The target was a sporulation protein from Bacilli, possibly a single domain of it.

Target sequence: MCIIDHTLDYLRESLANYQENEMCQQIINKLQAKTYAGEGEFVKDLEDGEMTYLHDVLENELDYAKNVQYDQRVKELTEVFELLF

Starting minibinder sequence: SEEEERKLAELKVILQEYADEAEEIYANVDDEEAKKLIRRFKRYVERVSDIELLLRAFRKSSKELIERGGEIADRNRRLYERVLRRVERVLQ

This is the structural model for those sequences.
Amino acid sequence: MCIIDHTLDYLRESLANYQENEMCQQIINKLQAKTYAGEGEFVKDLEDGEMTYLHDVLENELDYAKNVQYDQRVKELTEVFELLF
Amino acid sequence: SEEEERKLAELKVILQEYADEAEEIYANVDDEEAKKLIRRFKRYVERVSDIELLLRAFRKSSKELIERGGEIADRNRRLYERVLRRVERVLQ
């Protein structure tokens, strides 16, 4: 599934604007510290608080992308959001 | 492994049937949020090839449908329980 291969990259891009946040740093550290066989392994390694934080970040990023009519970014963020069901 | 691939394939069939039945329940129900959740779940089942993630999504979506259900909460709960028994058989 070719689209899934890019999903963690879209997530990393979403977090770039939030690097001062301690929870964001914790998630970035997980992404850097381990080689995940796929996106599923990363998602299973997320704690409940990390998942809640990511949902909040992605909702904010999606709202912004929609407001500025950045359709490609909306598609990218939707793929990340759907991964985090 | 072949066994895990078989379980995944069977799980996807079961979960797609669950989603179809949930969609039928809501065909004449005025709850757009529930319909969106069901559509999101159907797409997730098509995309995801990880048994644990599929189970998490199944439990999460079922819980939300039951909580939102009002008069149809019991119908949603019975659907969930029947599907869960099928899932457990496949995963044993």
């Amino acid at each position: 599934m070719c689209i899934i291969d890019h999903t963690l990259d879209y997530l990393r891009e979403s977090l770039a604007n939030y690097q001062e946040n301690e929870m964001c740093q914790q998630i970035i550290n997980k992404l850097q510290a381990k080689t995940y066989a796929g996106e599923g392994e990363f998602v299973k390694d997320l704690e409940d608080g990390e998942m809640t934080y990511l949902h909040d970040v992605l909702e904010n990023e999606l709202d912004y992308a929609k407001n500025v009519q950045y359709d490609q970014r909306v598609k990218e963020l939707t793929e990340v959001f759907e991964l985090l069901f | 492994s072949e066994e895990e691939e078989r379980k995944l394939a069977e799980l996807k069939v079961i979960l797609q049937e669950y989603a179809d039945e949930a969609e039928e329940i809501y065909a004449n129900v005025d709850d757009e949020e529930a319909k969106k959740l069901i559509r999101r779940f159907k797409r997730y089942v098509e995309r995801v090839s990880d048994i644990e993630l599929l189970l998490r999504a199944f439990r999460k979506s079922s819980k939300e449908l039951i909580e939102r259900g009002g008069e149809i909460a019991d119908r949603n709960r019975r659907l969930y329980e029947r599907v869960l028994r099928r899932v457990e058989r496949v995963l044993q």

All structures and effects on binding described here were computed by a structure prediction model, not measured.

## Mutant 1

The model suggested that Arg47Met/Arg56Asp left affinity far lower than in the starting design, which remained the template. Arg47, on the binder's second helix, had formed a salt bridge with target Glu82, while Arg56, on the third, only grazed target Val43 and Lys44. Methionine could not supply that bridge, but with no reliable placement of the mutant, neither substitution could be singled out.

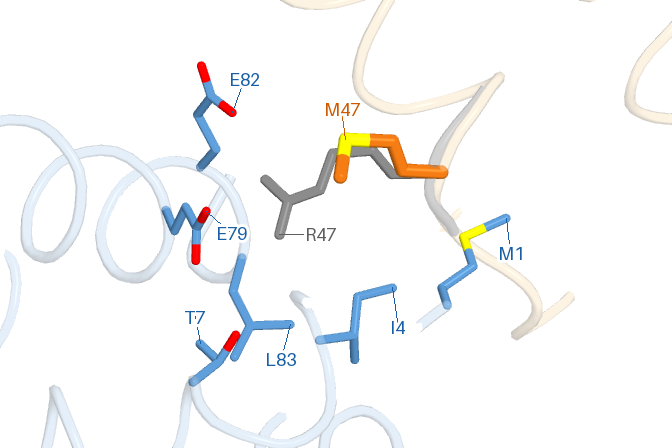
Arg47Met laid onto the template's pose near target Glu79, Glu82 and Leu83, with the old side chain gray, the new one orange and target residues blue. The close-ups each come from a single predicted structure, whose polar contacts are dashed; the text goes by what most predictions agree on, which may be fewer bonds.

## Mutant 2

The predicted effect of Phe41Leu/Arg47Phe was strongly detrimental, and the pair was dropped. Binder Phe41, in helix 2, had rested against Phe85, the target's last residue. Leucine offered less surface there, while phenylalanine at 47 had no charge for target Glu82. Either might explain why the model could not settle on a complex.

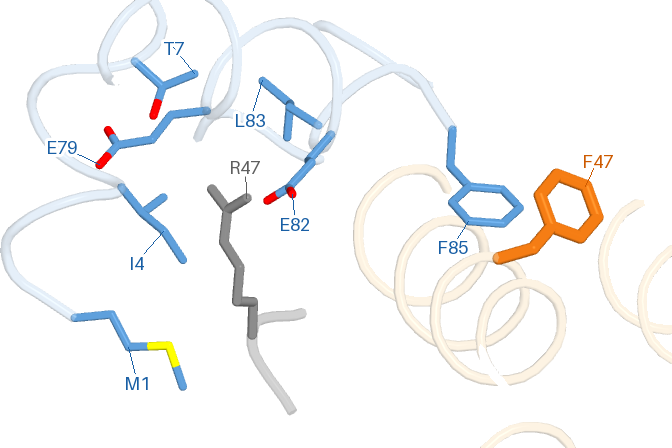
Arg47Phe laid onto the template's pose near target Glu82, Leu83 and Phe85.

## Mutant 3

Applied to this binder, Tyr44Glu/Arg56His was predicted to be very damaging, so the template stood. Binder Tyr44 had reached from helix 2 across target Glu82, Leu83 and Phe85. The new pose was uncertain, but a carboxylate seemed a poor fit beside another acid and two hydrophobic side chains.

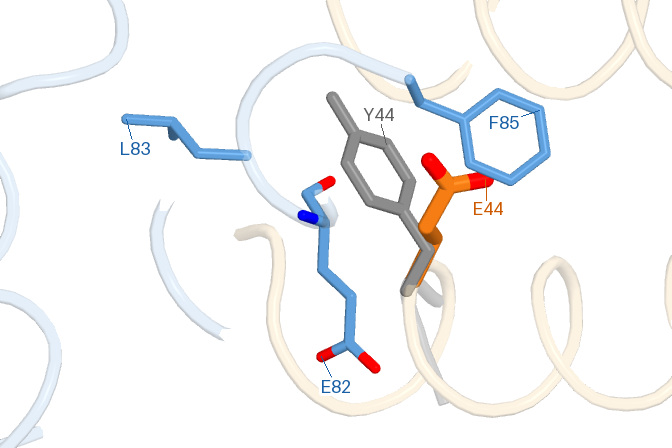
Tyr44Glu laid onto the template's pose beside target Glu82, Leu83 and Phe85.

## Mutant 4

The binder with Arg40Ile/Arg47Leu fell far short of the template in the prediction and was set aside. Binder Arg40, also in helix 2, had hydrogen-bonded to the backbone of target Phe81 and lain against Phe81 and Phe85. Aliphatic side chains could replace neither that bond nor the bridge from 47, perhaps explaining the lack of a dependable pose.

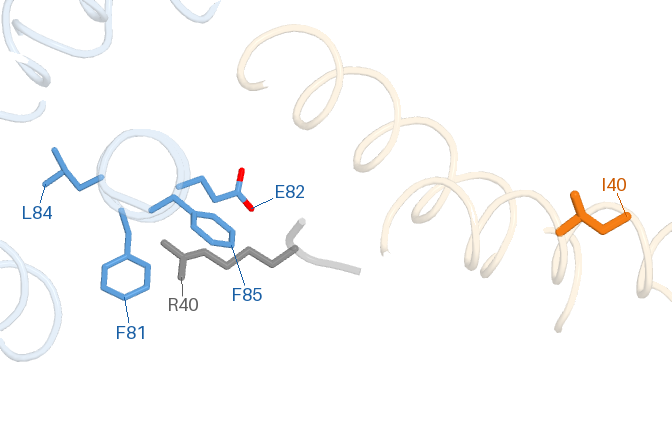
Arg40Ile laid onto the template's pose near target Phe81, Leu84 and Phe85.

## Mutant 5

After Phe41Tyr/Asp50Leu/Lys60Arg, the computed affinity was lower, and the template was kept. Binder Asp50, in the loop between helices 2 and 3, had paired with target Lys44, though it also sat near the like-charged Glu41. Binder Lys60 had touched target Phe85 and hydrogen-bonded to its backbone. Losing the loop's salt bridge or adding a hydroxyl at 41 could have hurt, but the uncertain complex left the cause open.

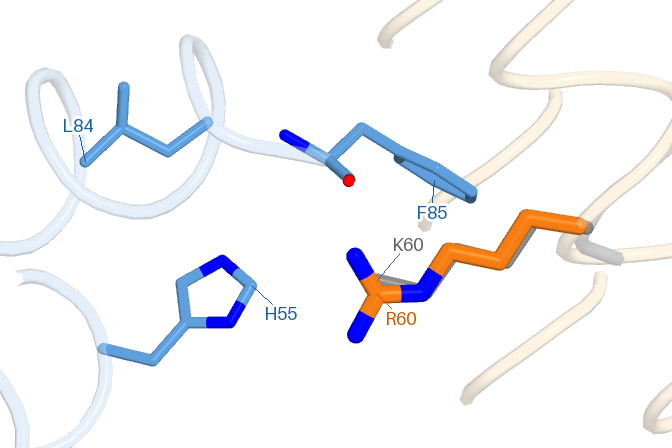
Lys60Arg laid onto the template's pose near target His55, Leu84 and Phe85.

## Mutant 6

In the calculation, Glu52Trp/Arg56Gln appeared to compromise binding, and it was not retained. Binder Glu52, early in helix 3, had lain along target Lys44 and formed a salt bridge with it. Tryptophan offered bulk without the complementary charge, a plausible cost, although no trustworthy pose emerged.

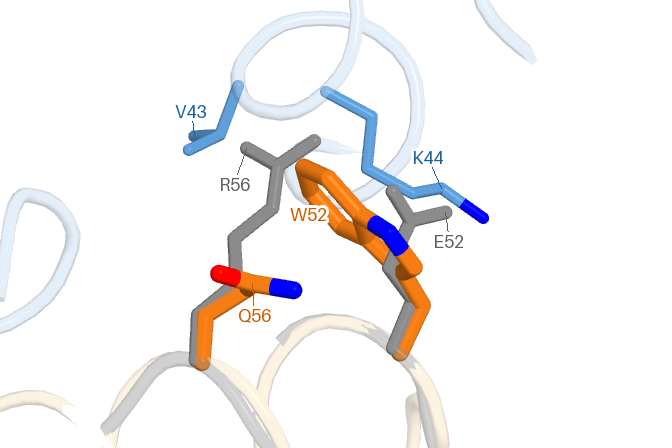
Glu52Trp/Arg56Gln laid onto the template's pose near target Val43 and Lys44.

## Mutant 7

The model suggested that Tyr26Trp/Glu46Lys/Leu55Val lowered affinity, leaving the template unchanged. These binder positions lay in helices 1, 2 and 3, respectively, and none had touched the target consistently. The mutant could not be placed with confidence, and the contacts did not explain why.

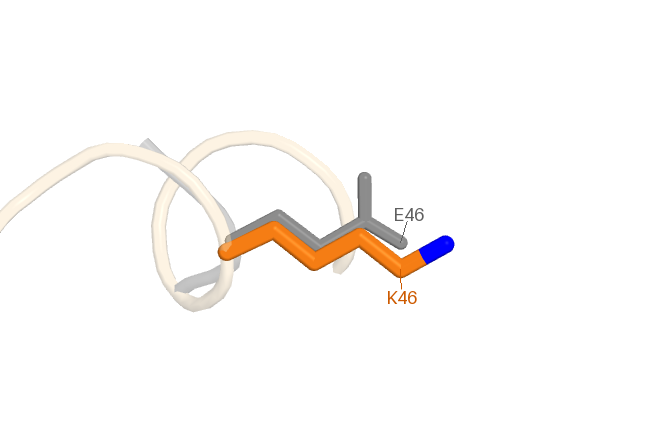
Glu46Lys laid onto the template's pose, with no target residue close enough to be drawn.

## Mutant 8

The computed effect of Phe41Ser/Tyr44Asp/Arg56Asn was severely detrimental, and all three were discarded. Both helix 2 aromatics that had met target Phe85 became small polar residues. No convincing complex formed, probably because much of the hydrophobic contact surface was gone.

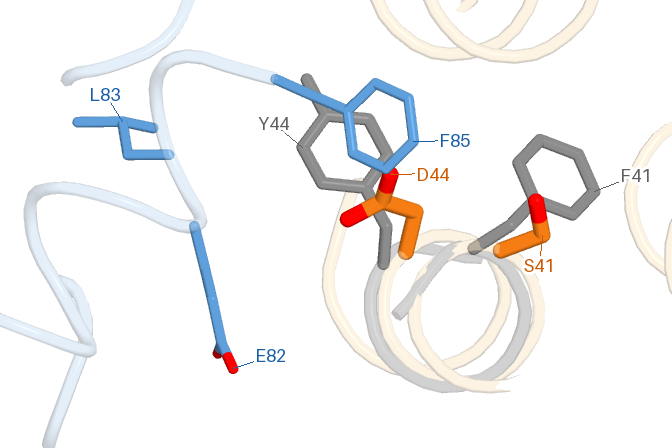
Phe41Ser and Tyr44Asp laid onto the template's pose near target Glu82, Leu83 and Phe85.

## Mutant 9

Arg56Asp/Ala57Asn was predicted to be highly detrimental to binding and went no further. Binder Ala57, in helix 3, had sat against target Phe85. Asparagine may have been too large or too polar for that spot, but the pose was unresolved and the charge reversal at 56 could also have contributed.

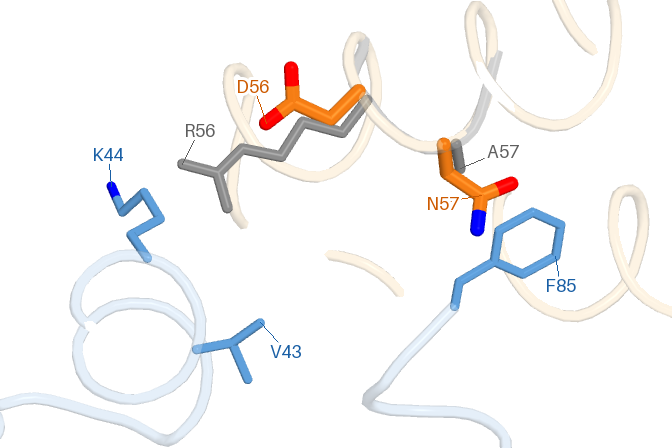
Arg56Asp/Ala57Asn laid onto the template's pose near target Val43, Lys44 and Phe85.

## Mutant 10

The binder with Asp20Glu/Arg56Leu underperformed the template in the model and was not pursued. Binder Asp20, in helix 1, had made no persistent target contact, and Arg56 only a glancing one. Such sparse contacts did not account for the decline or for the poorly defined complex.

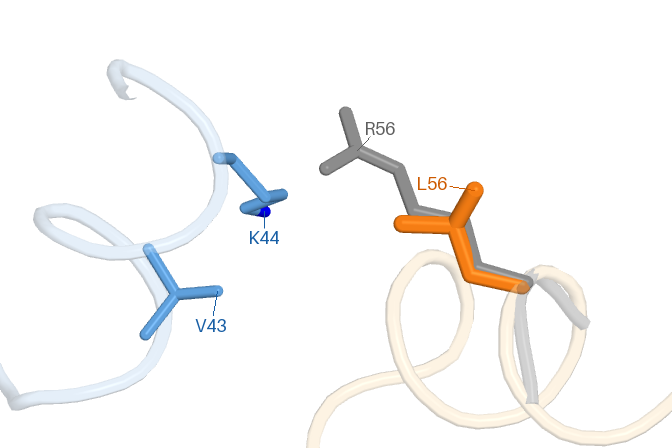
Arg56Leu laid onto the template's pose near target Val43 and Lys44.

## Mutant 11

After Leu53Phe/Ala57Val, the predicted affinity was much lower, so the template stayed. Binder Leu53, in helix 3, had nestled against target Gly40, Val43 and Lys44. Both replacements were hydrophobic but larger, suggesting crowding, though there was no firm pose in which to check this.

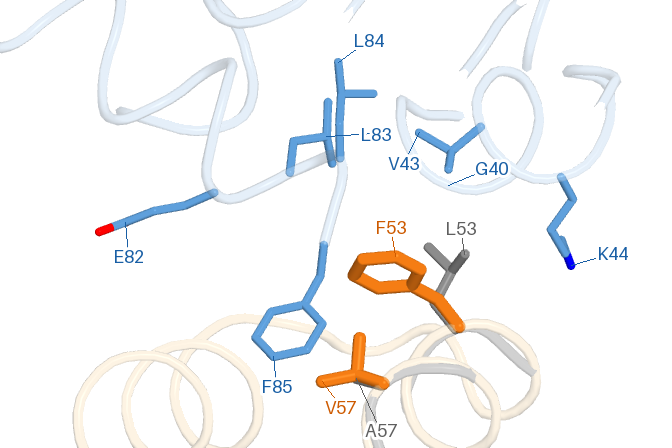
Leu53Phe/Ala57Val laid onto the template's pose near target Gly40, Val43, Lys44 and Phe85.

## Mutant 12

Ala19Gly/Arg56Met appeared to weaken the modelled binding and was left behind. Binder Ala19 had no regular contact with the target, although glycine could have loosened helix 1. The complex was again uncertain. Every mutant lacking Arg56 had fared poorly, hinting that it mattered more than its light contact implied, but it had never been changed alone.

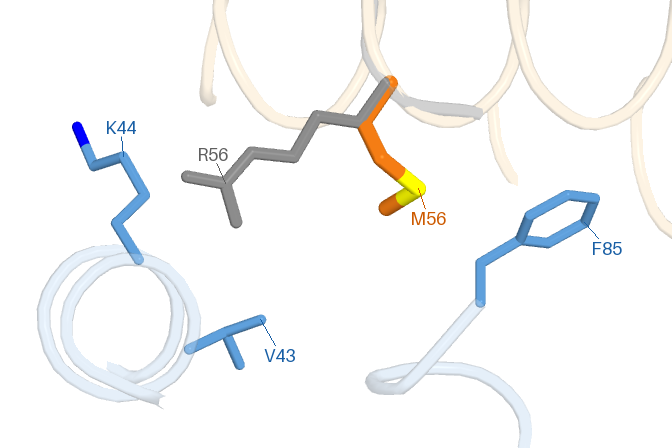
Arg56Met laid onto the template's pose near target Val43, Lys44 and Phe85.

## Mutant 13

The model suggested that Leu53Asn/Ala57Ser left affinity far below that of the template, which was retained. These helix 3 positions had made nonpolar contacts around target Val43 and Phe85, and now both were polar. No credible pose resulted. Together with mutant 11, this suggested that the pair needed both the appropriate size and hydrophobicity.

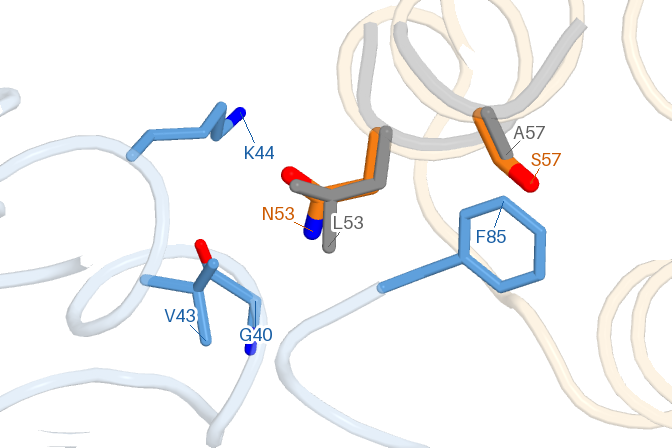
Leu53Asn/Ala57Ser laid onto the template's pose near target Gly40, Val43, Lys44 and Phe85.

## Mutant 14

The predicted effect of Arg40Lys/Glu46His/Leu53Phe was sharply unfavorable, and none was adopted. Lysine kept the charge at binder position 40 but lacked the guanidinium group available for bonding to target Phe81. Phenylalanine again added bulk at 53, while position 46 had been outside the interface. Without a secure pose, their effects could not be separated.

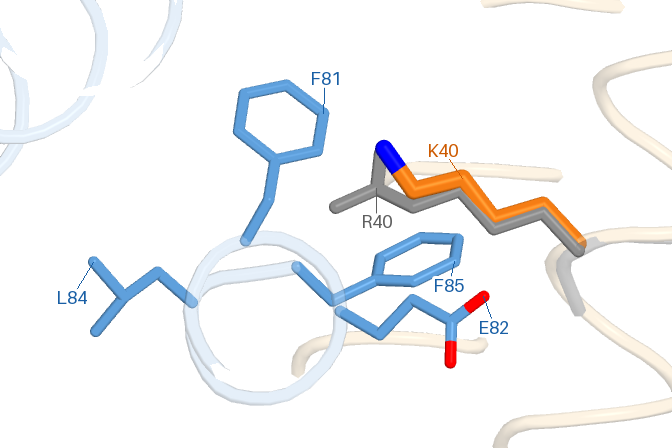
Arg40Lys laid onto the template's pose near target Phe81, Leu84 and Phe85.

## Mutant 15

Applied to the starting design, Glu46Lys/Ser61Leu was predicted to be highly beneficial, and this mutant became the template. Binder Ser61, in helix 3, had already touched target Phe85, and leucine kept that contact with a larger, nonpolar side chain. Lys46, like the glutamate before it, made no lasting contact. Better burial of Phe85 was therefore the likelier explanation, although Ser61Leu was not tested alone.

The pose also shifted. Binder Arg40 now lay against target His55 and hydrogen-bonded to it, while binder Tyr44 left target Glu82 and gained a hydrogen bond to the backbone of Leu83. Binder Arg43 and Arg47 both lost their salt bridges to Glu82, so those bridges were apparently dispensable in this arrangement.

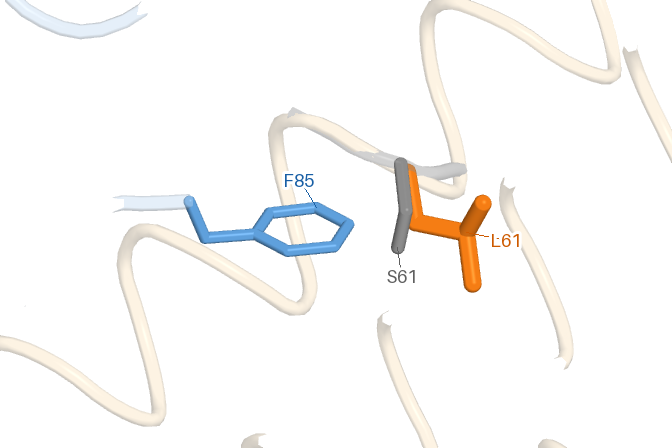
Ser61Leu beside target Phe85, with the old binder laid onto the new pose.

## Mutant 16

The binder with Arg47Lys/Leu53Ile underperformed the new template in the prediction, and neither substitution was kept. Binder Arg47 had been hydrogen-bonding to the backbone of target Glu82; lysine still touched that residue but lost the bond. Ile53 met target Lys44 and Leu83 just as leucine had, and binder Arg56 gained a hydrogen bond to the backbone of target Val43. The lost bond or isoleucine's β-branched shape might have been responsible, but the contacts gave no clear answer.

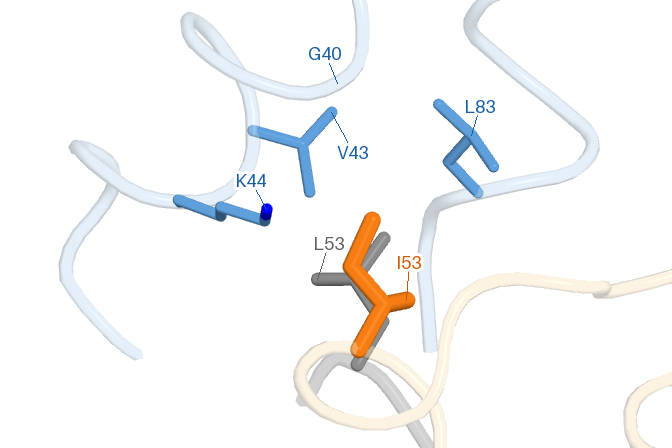
Leu53Ile among target Gly40, Val43, Lys44 and Leu83.

## Mutant 17

After Arg47Lys/Leu55Val/Lys60Arg, the computed affinity was higher, and all three were carried into the template. Binder Lys47 again gave up the backbone hydrogen bond, but this time formed a salt bridge with target Glu82. Val55, like Leu55, stayed out of steady contact.

Binder Lys60 had been hydrogen-bonding to target Thr52 and the backbones of Asp48 and Phe85. Arginine preserved those bonds, added a salt bridge to Asp48, and traded packing against Phe85 for packing against Met51. Its broad guanidinium group plausibly suited this cluster of oxygen atoms. Each substitution had appeared earlier in a mutant predicted to be weaker, so the benefit seemed to depend on context and could not be assigned to any one of them.

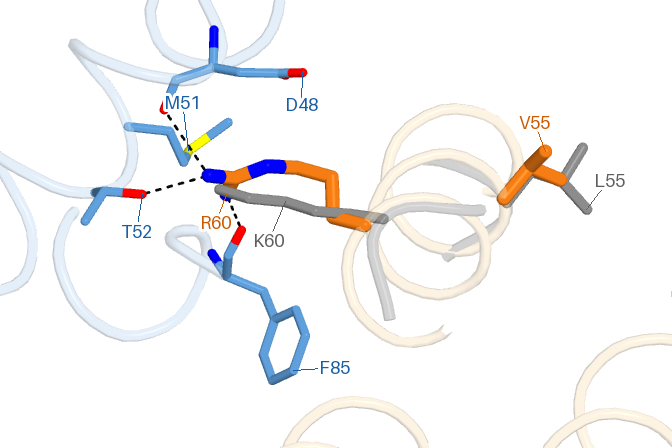
Lys60Arg/Leu55Val, shown with target Asp48, Met51, Thr52 and Phe85.

## Mutant 18

In the calculation, Phe41His/Lys47Glu/Asp50Met appeared to compromise binding badly, and the template was unchanged. Histidine put a more polar ring where the binder met target Phe85, glutamate set a like charge beside target Glu82, and methionine removed a salt bridge partner of target Lys44. Any of these could have left the complex undefined.

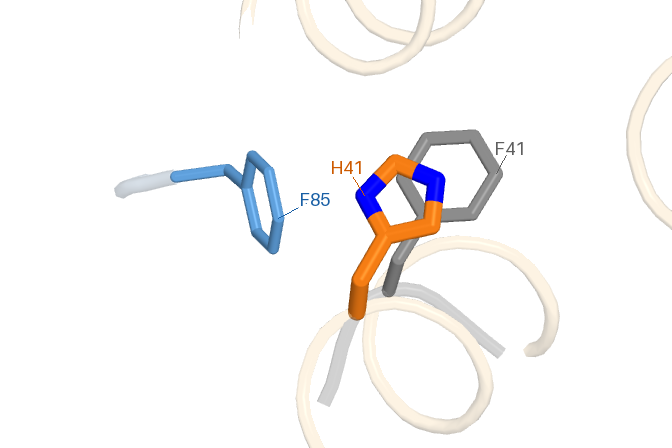
Phe41His laid onto the template's pose beside target Phe85.

## What the predictions favored

The best design overall was mutant 17, carrying Glu46Lys/Arg47Lys/Leu55Val/Lys60Arg/Ser61Leu. It was predicted to bind far better than the starting design, with a confidently modelled interface.

Final sequence: SEEEERKLAELKVILQEYADEAEEIYANVDDEEAKKLIRRFKRYVKKVSDIELLVRAFRRLSKELIERGGEIADRNRRLYERVLRRVERVLQ

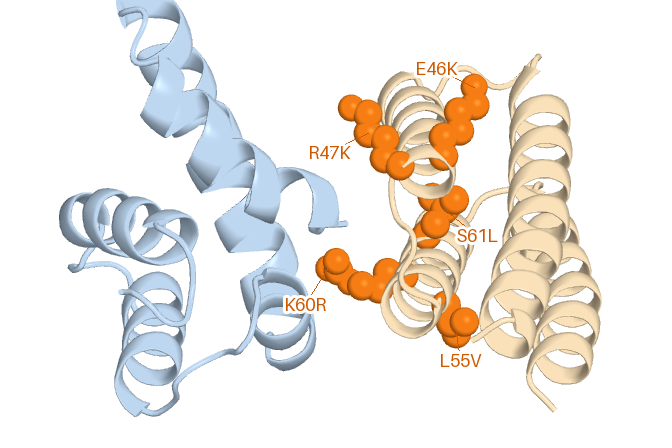
The whole final complex, with the target pale blue, the binder pale orange and side chains that differ from the start as orange spheres.

Above all, the predictions favored a hydrophobic enclosure for target Phe85, built from binder Leu37, Phe41, Tyr44, Ala57 and Leu61. That meant aromatics at 41 and 44, a small side chain at 57 and a larger aliphatic one at 61. Leucine at 53 covered target Leu83 and Lys44 alongside it.

Around this core, the model preferred complementary charges and hydrogen bonds. Binder Asp50 and Glu52 paired with target Lys44, and binder Lys47 with target Glu82. Binder Arg40 bonded to target His55 and the backbone of Leu84. Binder Arg56 and Arg60 both bridged to target Asp48 and touched Met51, and Arg56, marginal at first, also bonded to the backbones of target Val43 and Leu46.

Since substitutions were always tested in groups, the cautions were inferences. The predictions argued against polar replacements in the hydrophobic core, extra bulk at 53 and 57, acids facing target Glu82, and giving up the acids at 50 and 52, the positive charge at 47 or the arginines at 40 and 56.